# A nanobody against a bacterial nucleotidyltransferase domain-containing protein

The surface this nanobody covers combines a helix, the strands beside it and their adjoining loops, mixing greasy side chains with acidic ones. It belongs to a bacterial nucleotidyltransferase domain-containing protein.

Target: MKTQPTKAQQTNPGPGPADISPEEMEVYRASARRRRMVRLQEVEARYHRAWETARRAAALLKEKYGIRQVWVFGSLVRRERFHSRSDIDLAVPALDDKVWLRAVRDLLDLDPEFSIDLVELEHGSPSLRATVYEEGEEL

Starting nanobody: DVQLVESGGGLVQPGGSLRLSCAASESISDIPYLAWYRQGPGEQRELVAVIQQDGHAVYADSVKGRFTISRDNAKNMVYLLMSNLRPEDTAVYYCNRGTPPPWGQGTQVTVSS

Folding the sequences together gives this model.
Amino acid sequence: MKTQPTKAQQTNPGPGPADISPEEMEVYRASARRRRMVRLQEVEARYHRAWETARRAAALLKEKYGIRQVWVFGSLVRRERFHSRSDIDLAVPALDDKVWLRAVRDLLDLDPEFSIDLVELEHGSPSLRATVYEEGEEL
Amino acid sequence: DVQLVESGGGLVQPGGSLRLSCAASESISDIPYLAWYRQGPGEQRELVAVIQQDGHAVYADSVKGRFTISRDNAKNMVYLLMSNLRPEDTAVYYCNRGTPPPWGQGTQVTVSS
């Protein structure tokens, strides 16, 4: 099977995908499939690390600050929305302001890979509370 | 992803006032909380003020009574009104929702004695 470079039009002459033989195109496609598989594996590994960090964060909140209920919500509980830049979203009942500030500071330093948002349910919107109650997972 | 851009920094004398602005690229109504951070020379980044969805504000002890955070959901803006500024308030100020890097460029506040 033979292909020629795209040459009928004088817009920007030069090699492009149309100049690639079917055999060369299959090499590119195979390489692209392999790169896609690696990226999917990386996101899957990150997802498991995110859950590990979320559990560490909840343990810190419970052990250091005596917080009784911690929910994870957002992309961690909706796997189809989890991607390479996803955050960790945690919800708790309202805390004393000084306790909340200290907890947020501890969570900022917990794991450099992940941002952890610590949300107080009572200061969120009704929509946020509904999301946590409907989709959240208590840790 | 919401992009947040800080502005309004500058040089002020001790005791002066300054208002920082944080412009969001998208609606901030559904963001659970928005925060101002600062980092002084050779210092760690410090959480300065937070405003939550219901307007509840939380402040670091170092700025309580002098700084006021507010949000304008209609304009997608967050503000930090800084009063009675001190040399130790000199820092780069960042607006963020707690997302990891990249942080914005921040806005420099310099309080010159």
């Amino acid at each position: 099977m033979k292909t020629q470079p795209t040459k009928a039009q004088q817009t920007n002459p030069g090699p492009g995908p149309a100049d690639i033989s079917p055999e060369e195109m299959e090499v590119y496609r195979a390489s692209a499939r392999r790169r896609r598989m690696v990226r999917l594996q990386e996101v899957e590994a990150r997802y498991h690390r995110a859950w590990e960090t979320a559990r560490r964060a909840a343990a810190l909140l419970k052990e250091k600050y005596g917080i009784r209920q911690v929910w994870v919500f957002g992309s961690l509980v909706r796997r189809e929305r989890f991607h390479s830049r996803s955050d960790i979203d945690l919800a708790v009942p309202a805390l004393d302001d000084k306790v909340w500030l200290r907890a947020v500071r501890d969570l900022l330093d917990l794991d450099p890979e992940f941002s952890i948002d610590l949300v107080e349910l009572e200061h969120g919107s009704p929509s946020l509370r509904a999301t946590v109650y409907e989709e959240g997972e208590e840790l | 992803d919401v992009q947040l851009v800080e502005s309004g920094g500058g040089l002020v004398q001790p005791g002066g006032s300054l208002r920082l602005s944080c412009a969001a690229s998208e609606s901030i109504s559904d963001i659970p909380y928005l925060a101002w951070y600062r980092q002084g020379p050779g210092e760690q980044r410090e959480l300065v003020a937070v405003i939550q969805q219901d307007g509840h504000a939380v402040y670091a002890d170092s700025v309580k009574g002098r700084f006021t955070i507010s949000r304008d959901n209609a304009k997608n803006m967050v503000y930090l009104l800084m009063s009675n500024l001190r040399p130790e308030d000199t820092a780069v100020y960042y607006c963020n929702r707690g997302t990891p890097p990249p942080w914005g460029q921040g806005t420099q506040v310099t309080v010159s004695s």

Every structure and binding effect here is computed, not measured. Numbering is sequential along each chain, not by an antibody scheme. Mutations are always in the binder, and each variant is built on and compared with the template, the best design so far.

## Y33F+H56G

In CDR1, Y33 rests on target W100. In CDR2, H56 hydrogen-bonds to target D97 and lies against H123. The probable effect is severe impairment. No reliable pose emerges, so the cause is uncertain, though glycine cannot replace the histidine's side-chain contacts.

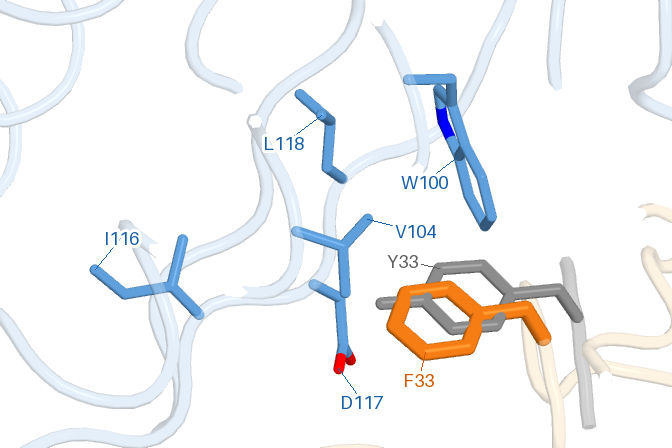
Y33F near target W100 and D117; close-ups show old side chains in gray, new ones in orange and target residues in blue. Each close-up shows one of several predicted models, with close polar atoms joined by dashes; the description keeps to bonds found in a majority of the models.

## P32K+D54S+P100L+P101R

P32 touches target V119, while D54 holds target H123 through backbone and side-chain hydrogen bonds. In CDR3, P100 grazes target S115 and P101 has no lasting partner. The computed verdict is detrimental. The binder shifts, and K32, L100 and R101 reach target D89, D109 and P112 respectively. S54 loses contact, and the weakened hold around target H123 may outweigh those gains.

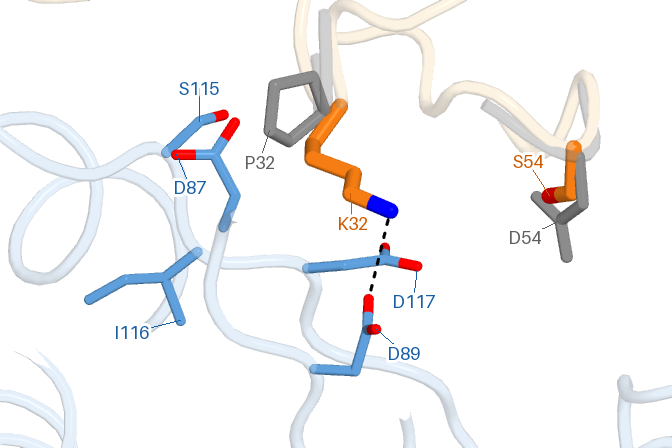
P32K+D54S near target D89, S115 and D117, with the old binder laid onto the new pose.

## Q52L+D54R

Q52 hydrogen-bonds to target E120 and, like D54, touches H123. Put simply, this pair is predicted to make the binder stick far less tightly. It cannot be placed with confidence. Leucine's inability to hydrogen-bond through its side chain, or arginine's bulk and reversed charge, could be responsible.

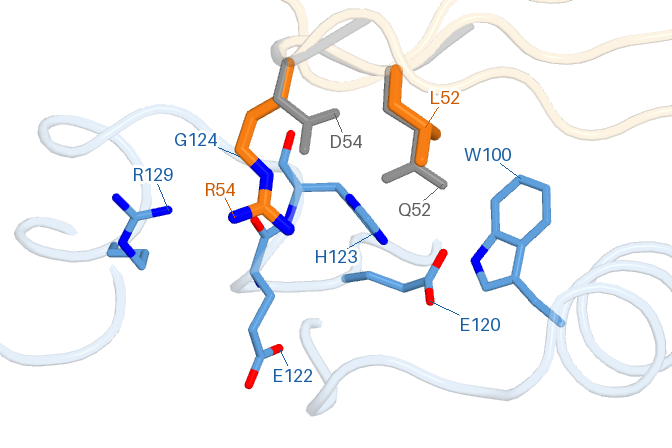
Q52L+D54R near target E120 and H123, laid onto the earlier design's pose.

## R97P+G98N

Both CDR3 residues only brush target D117. Here the modelled association seems to hold. P97 makes no lasting contact, while N98 hydrogen-bonds to target S115 and D117. Exposed hydrogen bonds often gain little because they replace bonds to water. The template stays.

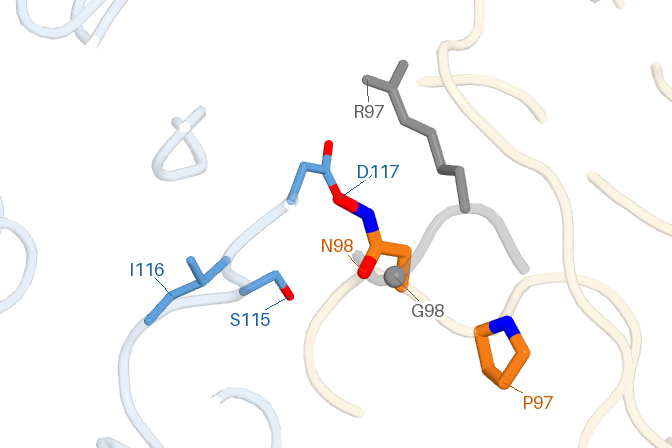
R97P+G98N beside target S115, I116 and D117.

## D54N+R97S

D54 grips target H123, and R97 skims target D117. The result is probable impairment. N54 keeps the H123 contacts and adds a bond to the target's E122 backbone, while S97 has no steady partner. The contacts do not explain the decline, although both mutations remove a charge.

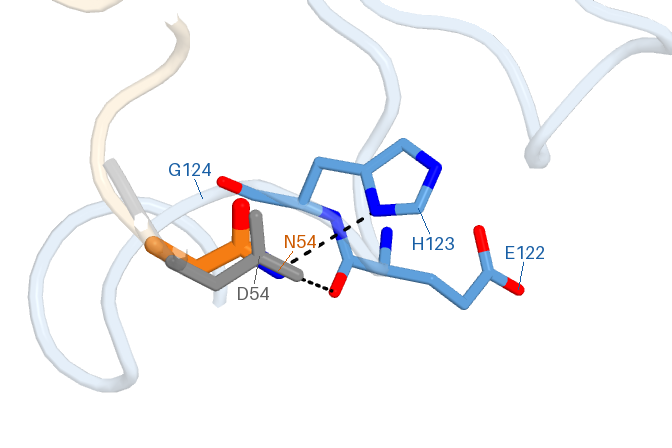
D54N beside target E122, H123 and G124.

## T99S+P100R

T99 lightly touches target D87, S115 and D117, and P100 grazes S115. The prediction comes out beneficial. S99 meets target L108 and hydrogen-bonds to S115 and D117, while R100 forms salt bridges with D89 and D117. A positive charge plausibly suits this acidic patch, but neither mutation is isolated. This variant becomes the template.

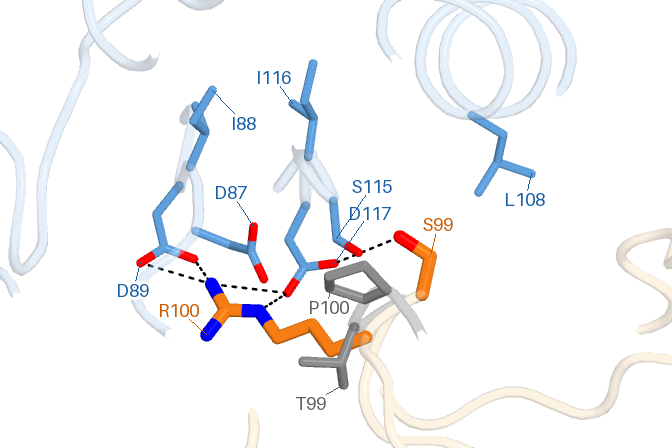
T99S+P100R among target D87, D89, L108, S115 and D117.

## P32Y+D54S+Y59M+P102V

P32 now sits against target V119 and L128, D54 holds H123, Y59 brushes L101, and P102 has no regular partner. The binder is expected to stick much as before. Y32 adds target F73 and S54 still bonds to H123, but binder Q53 loses its backbone bond there. Gain and loss may cancel, and the template stays.

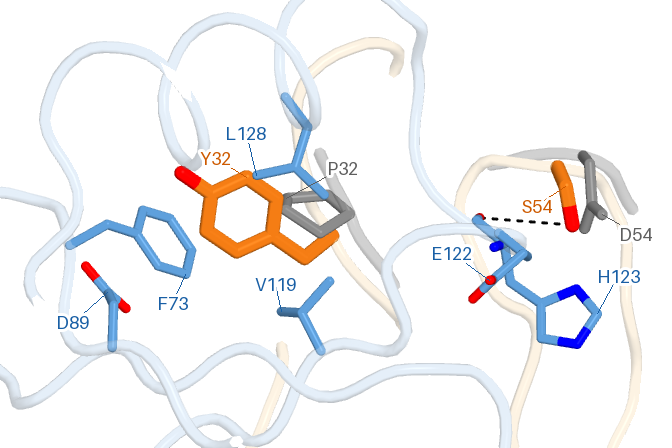
P32Y+D54S near target F73, V119, H123 and L128.

## D54W+Y59F+S99P+P102K

D54 bonds to target H123 and S99 to S115 and D117; Y59 and P102 have little or no contact. The modelled association deteriorates sharply. W54 lies over target G124, S125 and P126 instead of H123, and binder Q53 loses its backbone bond too. P99, lacking a hydroxyl and a backbone NH, drops the D117 bonds. Disrupting both loops probably accounts for the loss.

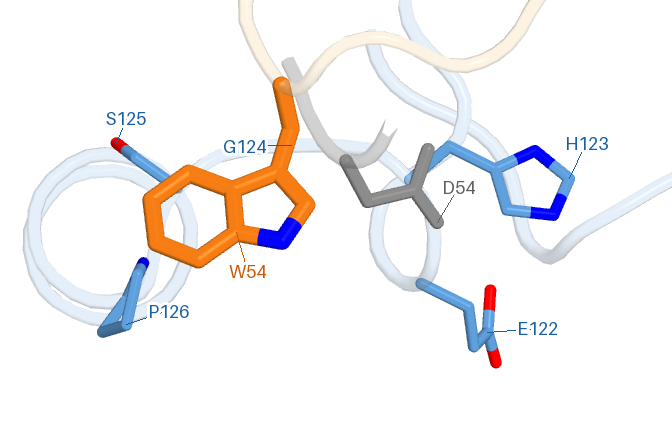
D54W beside the target stretch from E122 to P126.

## D54H+V58Y+R100K+P101E

D54 holds target H123, V58 rests on D97 and W100, R100 pairs with D89 and D117, and P101 grazes S115. The probable outcome is heavy impairment. With no dependable pose, we can only guess that tyrosine crowds the helix or that glutamate is repelled by the acidic patch.

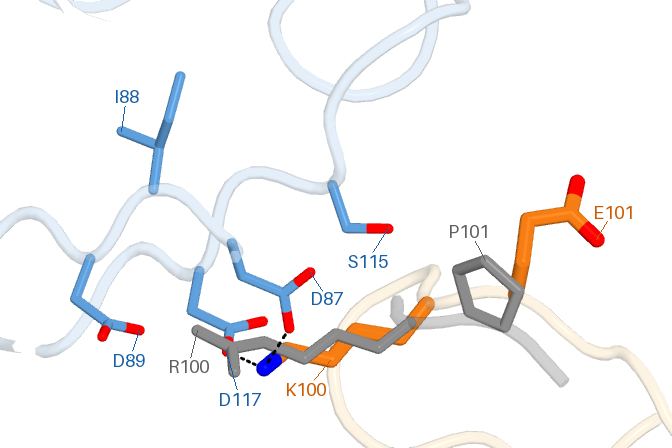
R100K+P101E near target D87, D89, S115 and D117.

## Q52H+V58T+G98L+R100S

Q52 contacts target E120 and H123, V58 lies on the helix, G98 skims D117, and R100 supplies salt bridges. The computed verdict is strongly detrimental. No convincing complex forms. Losing the arginine is one candidate cause, but four simultaneous changes cannot be separated.

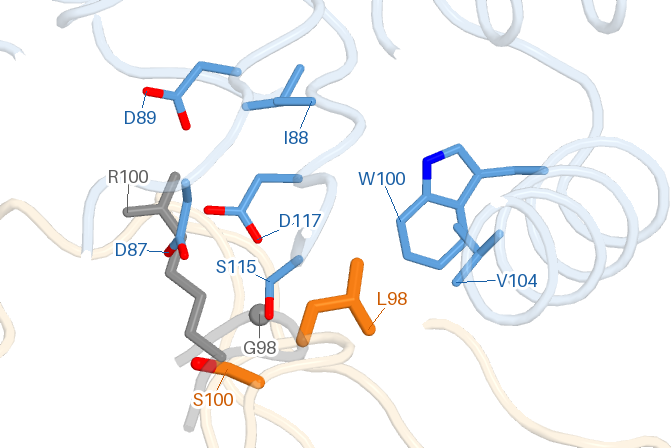
G98L+R100S near target D89, W100, V104 and D117.

## Y33N+V58T

Both old residues lean on target W100, and V58 also touches D97. This pair is predicted to make the binder stick more tightly. N33 hydrogen-bonds to target D117 and the backbone of L118, suggesting that a small amide fits the strand's edge. T58, shaped much like valine, keeps its contacts and adds target L101. Although binder S99 loses a backbone bond to target D117, this variant becomes the template.

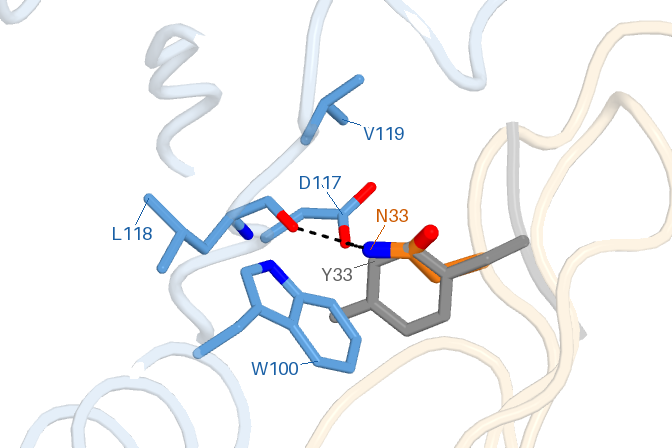
Y33N beside target W100, D117, L118 and V119.

## N33H+D54S+S99T+P101G

N33 bonds to target D117 and L118, D54 holds H123, S99 touches L108 and S115, and P101 has no steady partner. Association seems to deteriorate greatly in the model. H33 keeps the D117 bond but loses L118, S54 keeps only the backbone bond of the two to H123, and T99 trades S115 for I116. Since an earlier variant tolerated D54S, losing the L118 bond may matter more.

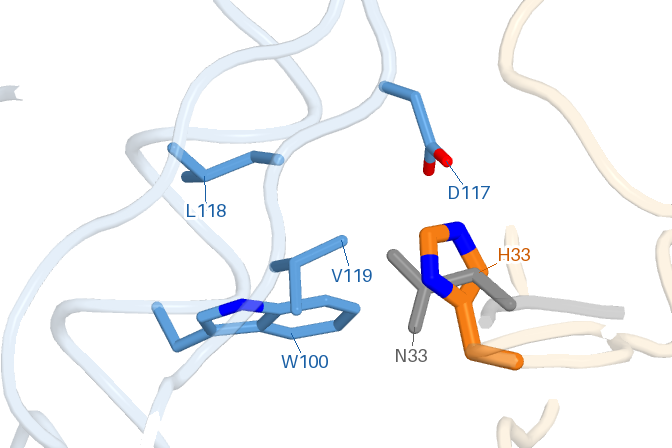
N33H beside target W100, D117 and L118.

## Q53K+Y59T+G98T+R100Q

Q53 bonds to the target backbone at H123 and S125. Y59 brushes target L101, G98 has no lasting contact, and R100 now lies against target S115. A large impairment is probable. T98 reaches target V104 and Q100 bonds to S115, but K53 scarcely meets its loop, and binder N33 loses its D117 bond. Those lost bonds are the likeliest explanation.

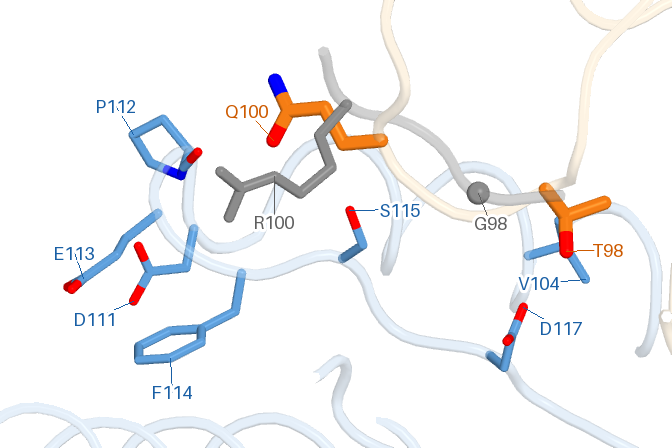
G98T+R100Q near target V104, P112, S115 and D117.

## Q52H+H56Y+G98L+P101G

Q52 and H56 both touch target H123 and bond to E120 and D97 respectively; G98 and P101 lack steady partners. The computed verdict is beneficial, and this variant becomes the template. H52 gives up E120 but lies against target W100 and H123. Y56 keeps the D97 bond and rests against that residue, L98 covers target W100 and V104, and G101 grazes S115.

Burying more of the greasy helix face probably helps. Q52H and G98L also appeared in a variant with no reliable pose, which had Y33 and lacked R100, so their value seems to depend on context.

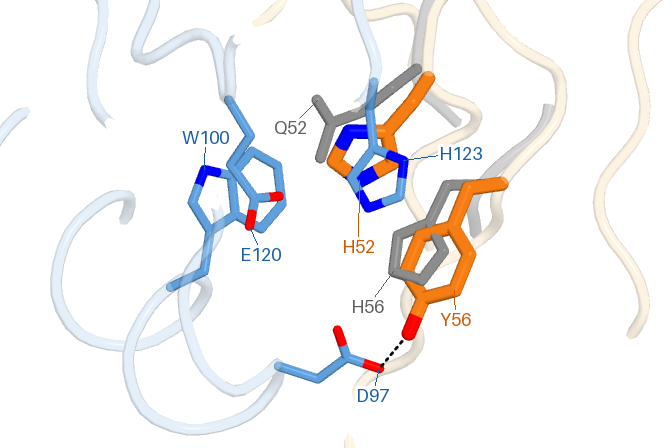
Q52H+H56Y among target D97, W100, E120 and H123.

## P32Y+D54N+T58G+Y59R

P32 touches target V119 and L128, D54 holds H123, T58 rests on D97, W100 and L101, and Y59 brushes L101. The binder is expected to stick far less tightly. Y32 adds target F73, N54 adds the E122 backbone, and R59 forms salt bridges with D97 and E120. However, G58 leaves the helix, and N54 and Q53 each lose a bond to target H123. The new salt bridges apparently cannot compensate.

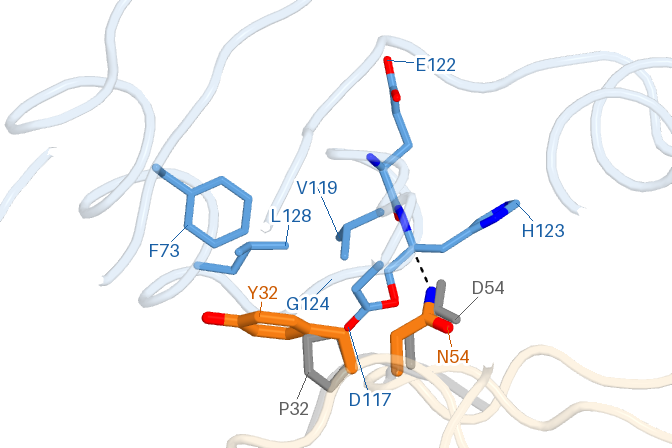
P32Y+D54N near target F73, V119, E122, H123 and L128.

## What this target wants from a binder

The best design carries Y33N+Q52H+H56Y+V58T+G98L+T99S+P100R+P101G. Its interface is modelled with confidence, and it is predicted to bind far better than the starting nanobody.

Final nanobody: DVQLVESGGGLVQPGGSLRLSCAASESISDIPNLAWYRQGPGEQRELVAVIHQDGYATYADSVKGRFTISRDNAKNMVYLLMSNLRPEDTAVYYCNRLSRGPWGQGTQVTVSS

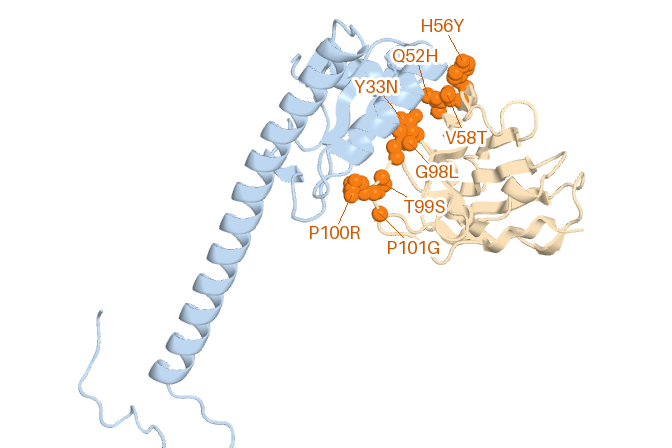
The final complex, with the target in pale blue, the binder in pale orange and side chains that differ from the start as orange spheres.

The predictions favor enclosing target W100 and its helix neighbors with compact or nonpolar side chains: binder V50, H52, T58 and L98. Binder Y56 supplies a ring and a hydrogen bond for target D97. Along the target strand, the models favor a small amide at binder position 33 for D117 and L118, with binder P32 against V119 and L128.

At the target's H123–S125 stretch, they favor keeping binder Q53 and D54 with their hydrogen bonds. No variant that replaces either improves on its template. In CDR3, they favor a small hydroxyl at 99 for target S115 and arginine at 100. That arginine ends up bonding to the target backbone at L108 and P112, so its reach may matter as much as its charge.

The predictions argue against bulky residues at binder position 54, glycine at 56 or 58, and trading established contacts for new salt bridges. Since every variant combines mutations, these preferences remain inferences about individual positions.